# Shaping a nanobody against cilia- and flagella-associated protein 43

The target, from cilia- and flagella-associated protein 43: MATNVPGEVVAFSDRRLKPIIYIYSFPSLTRKIKLKGDILLDYNLLCFSYCGTYLASYSSLPEFELALWNWEANVILCKKSNPGMDVSQMTFNPMNWRQMCLSSPSAVSVWTIERSNQEHHFRISRKMIYILCFTQLCTAGLRQATCTLGVRRVIF

The starting nanobody: DVQLVESGGGSVQAGGSLRLSCAASGRDLSLYKAAWFRQAPGKEREFVVAIRVEGSGRSYADSVKGRFTISVDNAKDTVYLQMNSLKPEDTAVYYCAAEIIYLRTGRRLFYWGLGTQVTVSS

Co-folded model of the target and the binder:
Amino acid sequence: MATNVPGEVVAFSDRRLKPIIYIYSFPSLTRKIKLKGDILLDYNLLCFSYCGTYLASYSSLPEFELALWNWEANVILCKKSNPGMDVSQMTFNPMNWRQMCLSSPSAVSVWTIERSNQEHHFRISRKMIYILCFTQLCTAGLRQATCTLGVRRVIF
Amino acid sequence: DVQLVESGGGSVQAGGSLRLSCAASGRDLSLYKAAWFRQAPGKEREFVVAIRVEGSGRSYADSVKGRFTISVDNAKDTVYLQMNSLKPEDTAVYYCAAEIIYLRTGRRLFYWGLGTQVTVSS
Repeated sequence: MATNVPGEVVAFSDRRLKPIIYIYSFPSLTRKIKLKGDILLDYNLLCFSYCGTYLASYSSLPEFELALWNWEANVILCKKSNPGMDVSQMTFNPMNWRQMCLSSPSAVSVWTIERSNQEHHFRISRKMIYILCFTQLCTAGLRQATCTLGVRRVIF
Repeated sequence: DVQLVESGGGSVQAGGSLRLSCAASGRDLSLYKAAWFRQAPGKEREFVVAIRVEGSGRSYADSVKGRFTISVDNAKDTVYLQMNSLKPEDTAVYYCAAEIIYLRTGRRLFYWGLGTQVTVSS
């Protein structure tokens, strides 16, 4: 479930196969828009752009699909599918809807949404893999790396 | 950490059946989604079947619909694939994949199994 930045709409998906994303005006619930994508089981994440015009959706198994929607037009602007692409959080750059941050357990990536000839595409513009901070010289962590994973904060 | 362990692969004649199992090793976890993929020699890994455990929603690739059945035993954190009416083109390494919820933290994490060979002879 997600809300746009003004809090005027809420997005959520149903729990059926080939689920539908519903977008309602909130709190009135008087507007209803249905987005039907091509994923099979469920959407793991939904997120609005700060400007409110765009919705990002992510589904893990089985498609591993990130999609960008213009939700009022009921159109998918672009998709990216990579088997094993694990996304635990995603957000838009609040100052630039064409830039998103996606995080996984092992990495953070910045994705850019490019437009060429009326087509949109995802491009990974930056990727930062989490670095274990205890170069305590036991990089052979299997040996005794008591491995306190020194996880770094992600920077946009 | 969690490990997915497949079993039940092997050789069988065309028309036969096999049942694959995929057990999630670990404590205080729950299966959220599971899937089977397969990879034949020289081909890319392809989707076979997926299930969302809550609501028991299932989806099958057209090539296996009616012949394969996915199921989950939540008490054992185990995913099953019943394969009936096997054909030589079903020969592949079968990989289990699962999205798991750790009950203590609510974290969702995704894992692949190591694969199990299925060979169907004509």

The site is made mostly of loops. The target offers hydrophobic side chains (Leu40, Leu41, Leu61, Pro62 and Phe64), a polar cluster (Asp42, Asn44 and Ser60), and a patch formed by Asp86 and Pro105. The nanobody meets these with its three binding loops, CDR1 to CDR3, and part of its framework. Numbering runs sequentially along each chain, without an antibody scheme.

All structures and effects here are a model's predictions, plausible but untested by experiment. Each mutant alters the binder, and is built on and compared with the best design so far.

## The polar cluster and its neighbours

Problem: What happens when we change alanine 34 to valine, arginine 52 to glutamine and phenylalanine 110 to valine?

Solution: This mutant is predicted to strengthen binding, and all three mutations carry forward. In CDR2, Gln52 trades arginine's hydrogen bonds to the target backbone at Arg15 and Leu41 for one to target Asp42. In CDR3, Val110 keeps phenylalanine's contacts and adds a hydrogen bond from its backbone to target Asp86. Binder position 34 only grazes the target either way. No single mutation can take the credit.

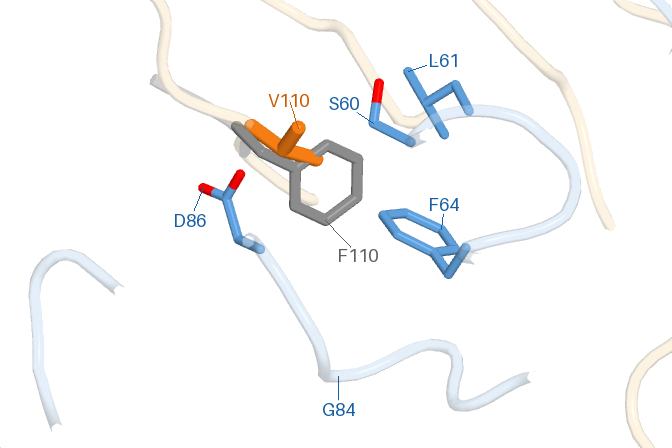
Phenylalanine 110 (gray) to valine (orange), with target Leu61, Phe64 and Asp86 in blue. These views use one predicted model apiece and draw its polar contacts as dashes; the text counts only contacts that most of the models share.

Problem: How does lysine 33 to methionine fare in CDR1?

Solution: It is expected to reduce affinity. The lysine forms a salt bridge with target Asp42 and hydrogen bonds to target Asn44, Ser60 and the Leu61 backbone. Methionine is similar in length but offers only packing, which suggests that the charged tip matters.

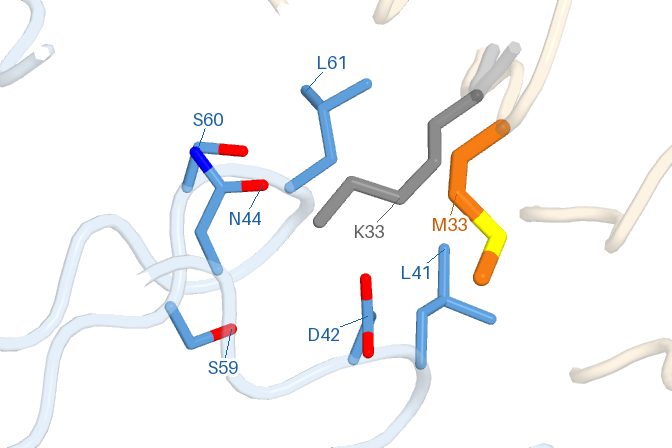
Lysine 33 to methionine, beside target Asp42, Asn44 and Ser60.

## CDR3 and the flanking contacts

Problem: What does leucine 109 to asparagine do?

Solution: Predicted affinity is about the same, so leucine stays. Leucine rests against target Pro105, whereas asparagine only brushes it and target Asp86. That packing appears to contribute little.

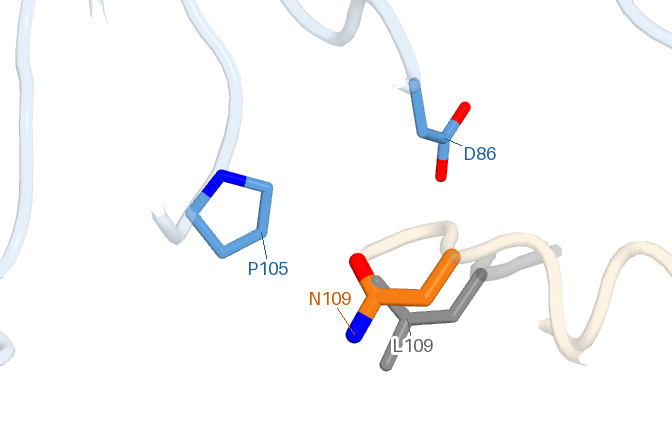
Leucine 109 to asparagine, near target Asp86 and Pro105.

Problem: What about arginine 58 to alanine with leucine 109 to histidine?

Solution: The pair is expected to enhance affinity, and both are kept. Binder His109 still lies against target Pro105, and its polar ring adds a hydrogen bond to target Asp86. Binder Gln52 also settles against target Asp42, while position 58 in CDR2 remains peripheral. The new bond is a plausible cause, though histidine is not tested alone.

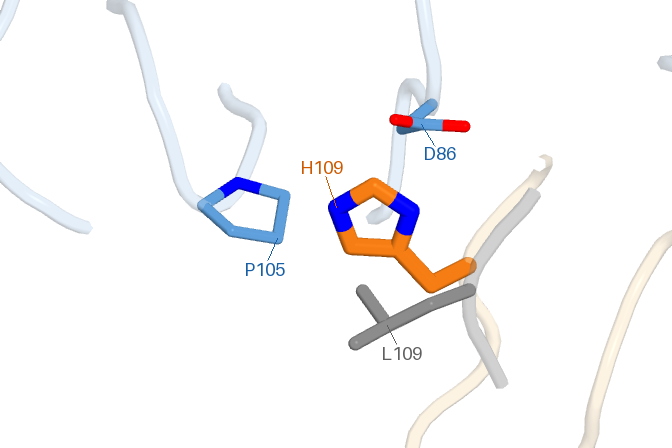
Leucine 109 to histidine, near target Asp86 and Pro105.

Problem: Does changing the binder's serine 59 to asparagine matter?

Solution: It is predicted to weaken binding. Both side chains touch target Leu40, but binder Gln52 loses its packing against target Asp42. The larger residue may nudge CDR2 out of place.

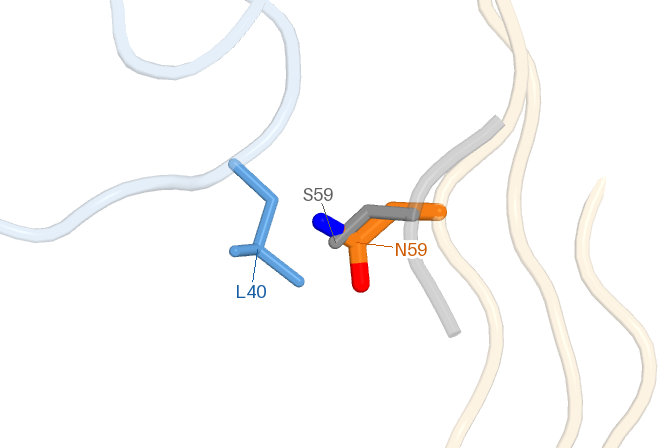
Serine 59 to asparagine, next to target Leu40.

Problem: What follows from histidine 109 to serine plus valine 110 to phenylalanine?

Solution: Together they are expected to reduce affinity. Serine gives up histidine's contacts with target Asp86 and Pro105. Phenylalanine still meets target Leu61 and Phe64 but lacks valine's backbone hydrogen bond. Losing both bonds to target Asp86 may explain the drop.

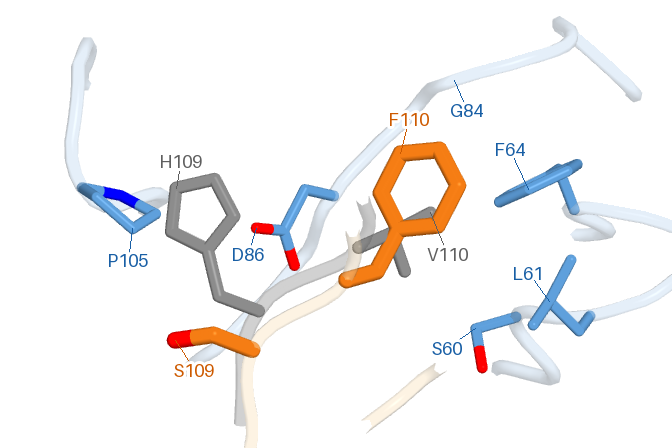
Histidine 109 to serine and valine 110 to phenylalanine, with target Phe64, Asp86 and Pro105.

Problem: How about alanine 35 to isoleucine with valine 110 to alanine?

Solution: This mutant is predicted to weaken binding greatly. In CDR1, Ile35 reaches target Leu40, Leu61 and Pro62, where alanine made little contact. But binder Ala110 loses target Leu61 and the bond to target Asp86, and binder Tyr32 lets go of target Asp42. Crowding at one position, a gap at the other, or both could be responsible.

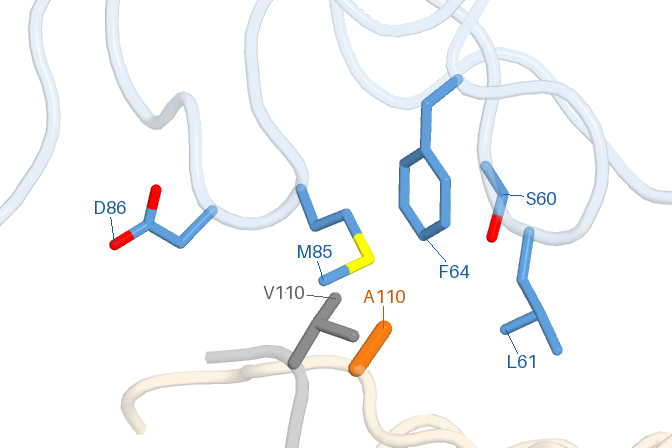
Valine 110 to alanine, with target Leu61, Phe64 and Asp86.

## The loops around target Asp42

Problem: What if we combine lysine 33 to isoleucine, histidine 109 to serine and valine 110 to threonine?

Solution: The combination is expected to reduce affinity sharply. Isoleucine preserves lysine's packing against target Leu41 and Leu61 but none of its polar bonds, and serine scarcely reaches the target. Threonine adds a hydrogen bond to target Asp86, and binder Arg108 pairs with target Asp42, but these apparently cannot compensate.

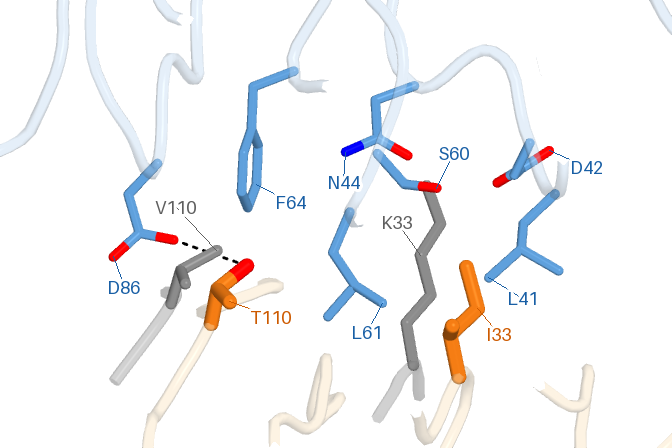
Lysine 33 to isoleucine and valine 110 to threonine, with target Asp42, Leu61 and Asp86.

Problem: And lysine 33 to leucine, glutamate 99 to valine and arginine 108 to threonine?

Solution: Much weaker binding is predicted. Binder Lys33 and CDR3's Glu99 both hydrogen bond to target Asn44 and Ser60. Their hydrophobic replacements cannot, probably leaving those polar groups short of partners. Binder position 108 makes only glancing contact before and after.

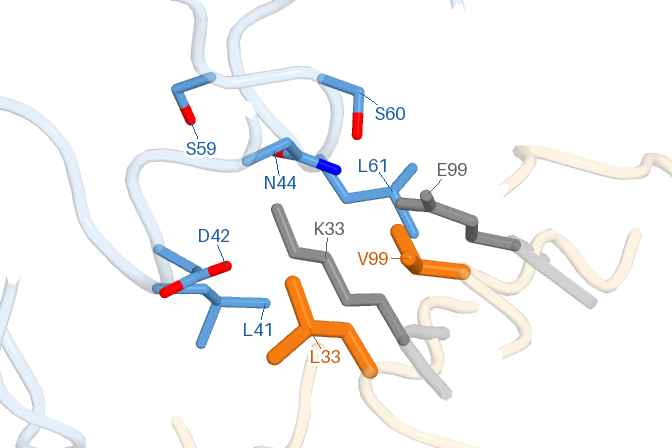
Lysine 33 to leucine and glutamate 99 to valine, facing target Asp42, Asn44 and Ser60.

Problem: What comes of lysine 33 to isoleucine, serine 56 to glycine and histidine 109 to tyrosine?

Solution: These are expected to reduce affinity substantially. The original residues bond to the target's polar cluster, Leu17 backbone and Asp86, respectively. The mutant cannot be placed reliably on the target, so its new contacts are unknown.

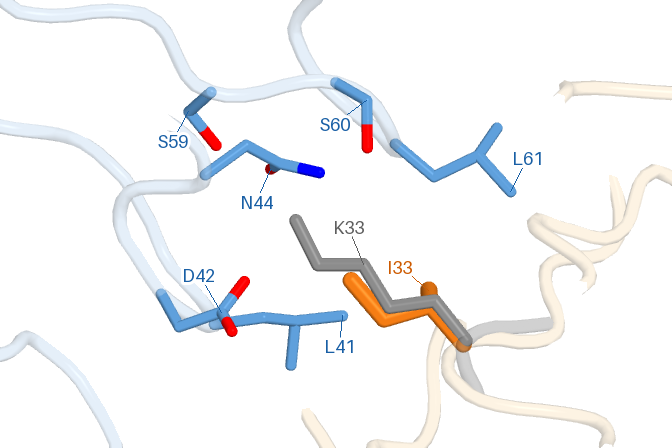
Lysine 33 to isoleucine, overlaid on the earlier design's pose, with target Asp42, Asn44 and Ser60.

Problem: How does CDR3 respond to alanine 97 to leucine and arginine 108 to lysine?

Solution: Predicted binding is essentially unchanged, and neither is kept. Leucine touches target Leu61, as alanine does, but the pose shifts. Binder Lys108, unlike the arginine, bonds to target Asp42 and Asn44. Meanwhile binder Lys33 exchanges target Asn44 for new backbone partners, and binder Tyr32 loses target Asp42. Gains and losses seem to cancel.

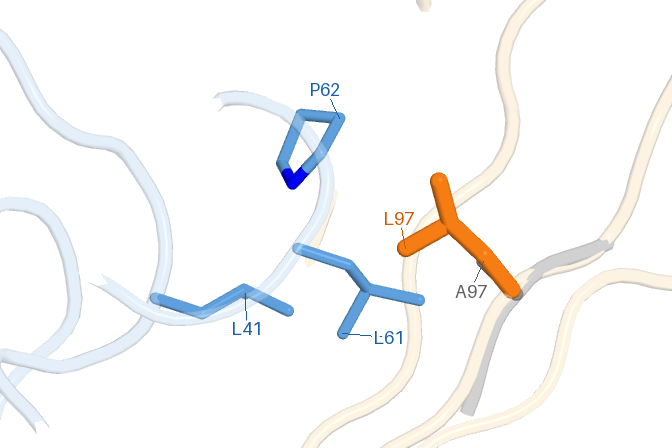
Alanine 97 to leucine, with the old binder overlaid on the new pose, near target Leu41, Leu61 and Pro62.

Problem: What is the effect of lysine 33 to valine with histidine 109 to serine?

Solution: The pair is predicted to weaken binding severely. Valine retains only lysine's hydrophobic contacts, and serine loses histidine's hold on target Asp86 and Pro105. New hydrogen bonds from binder Tyr32 and Gln52 seem a poor substitute.

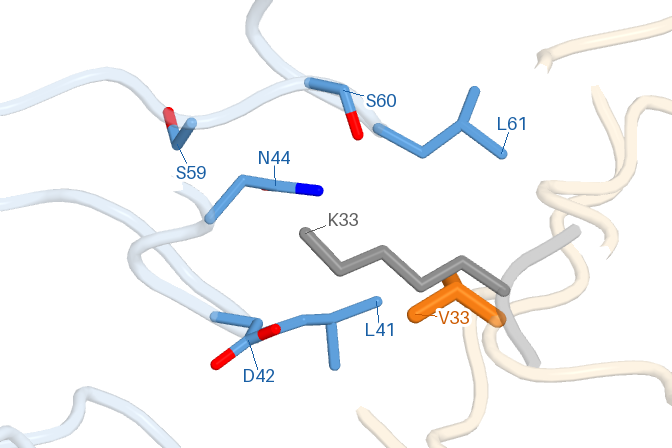
Lysine 33 to valine, among target Leu41, Asp42 and Leu61.

Problem: Where do lysine 33 to valine, isoleucine 51 to leucine and glutamine 52 to arginine lead?

Solution: They are expected to reduce affinity. Lysine's polar network disappears again, and binder position 51 stays marginal. Binder Arg52 leaves target Asp42 to bond with the target backbone at Arg15 and Leu41, bringing its positive charge close to that of Arg15, which may carry a cost.

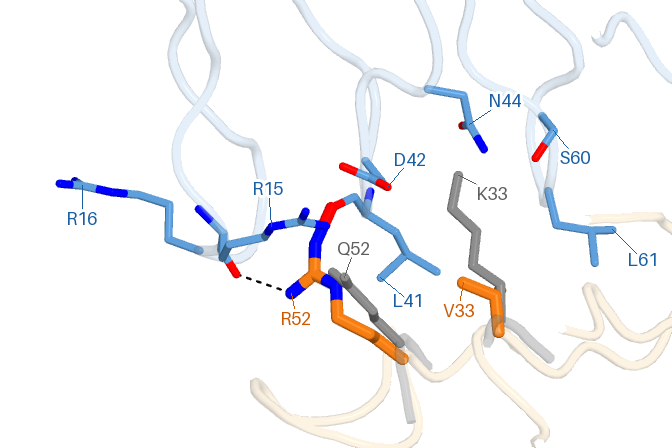
Lysine 33 to valine and glutamine 52 to arginine, with target Arg15, Leu41 and Asp42.

## Along CDR2

Problem: What does glutamate 54 to proline do?

Solution: It is predicted to strengthen binding and joins the best design so far. Neither residue makes a lasting target contact, so the effect is probably indirect. Proline restricts the backbone and may steady the loop. Elsewhere, binder Gln52 gains a hydrogen bond to the target's Asp42 backbone, and binder Lys33 gains one to target Ser59.

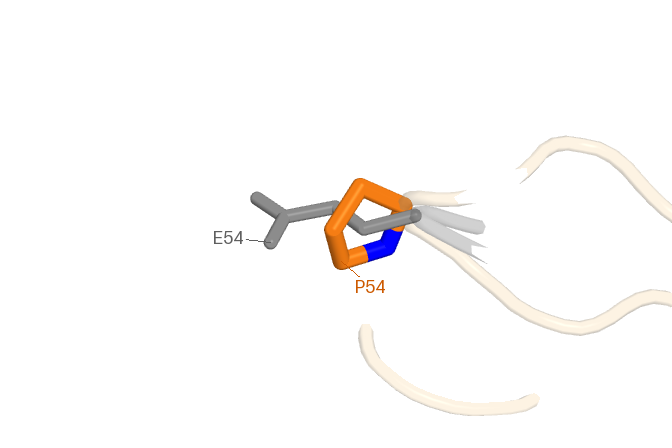
Glutamate 54 to proline, with no target residue near enough to draw.

Problem: How does alanine 50 to serine turn out?

Solution: This mutation is expected to reduce affinity. Both residues sit against target Leu41 and Pro62, so the contacts do not explain it. A hydroxyl may be costly to bury against these nonpolar side chains.

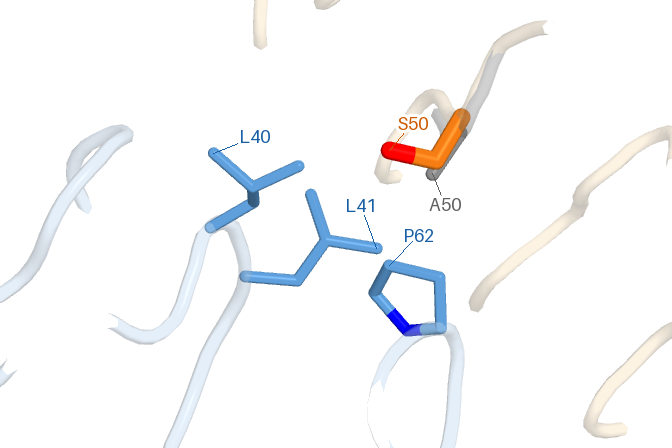
Alanine 50 to serine, beside target Leu40, Leu41 and Pro62.

Problem: What happens with lysine 33 to isoleucine, glutamine 52 to arginine and histidine 109 to tyrosine?

Solution: The trio is predicted to weaken binding greatly. Binder positions 33 and 52 both lose their hydrogen bonds to target Asp42, and the new arginine again approaches target Arg15. Tyrosine keeps histidine's contact with target Pro105, so the first two mutations are the likelier causes.

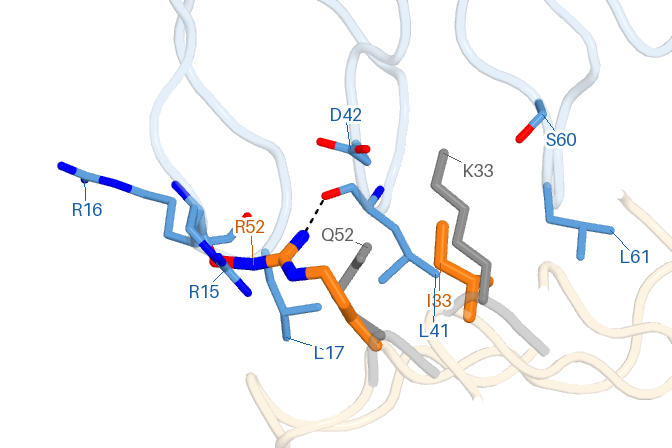
Lysine 33 to isoleucine and glutamine 52 to arginine, with target Arg15, Asp42 and Leu61.

## The whole interface

The best design overall is the glutamate 54 to proline mutant, which also carries Val34, Gln52, Ala58, His109 and Val110. It is predicted to bind far more strongly than the starting nanobody, with a confidently modelled interface.

Its sequence: DVQLVESGGGSVQAGGSLRLSCAASGRDLSLYKVAWFRQAPGKEREFVVAIQVPGSGASYADSVKGRFTISVDNAKDTVYLQMNSLKPEDTAVYYCAAEIIYLRTGRRHVYWGLGTQVTVSS

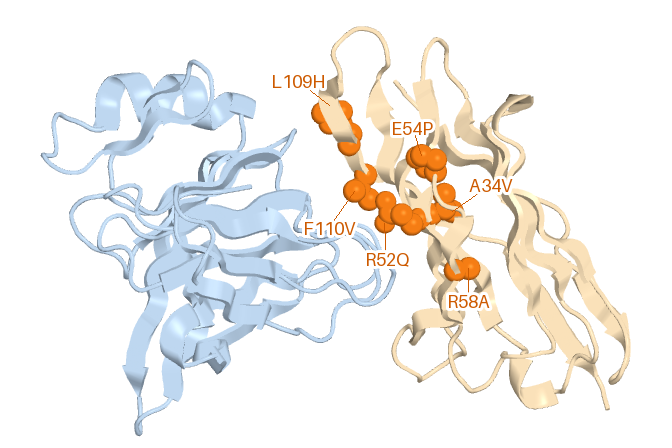
The final complex, with the target pale blue, the binder pale orange and side chains that differ from the start as orange spheres.

The predictions favor polar partners for the target's Asp42, Asn44 and Ser60. Binder Lys33 is central, since every mutant replacing it with a hydrophobic residue fares worse. The binder's Tyr32, Gln52 and Glu99 complete that network.

Around it, the target's leucines, Pro62 and Phe64 are met by the binder's framework aromatics (Phe37, Phe47 and Trp112) and compact nonpolar residues (Ala50, Ala97 and Val110). The favored binder also has proline at 54, a small serine at 59, histidine at 109 and a backbone hydrogen bond from position 110 to target Asp86.

In the binder, the predictions argue against a hydrophobic residue at 33, serine at 50 and asparagine at 59. Less certainly, because these mutations come in groups, they also disfavor arginine at 52, serine at 109, and extra bulk at 35 paired with a smaller residue at 110.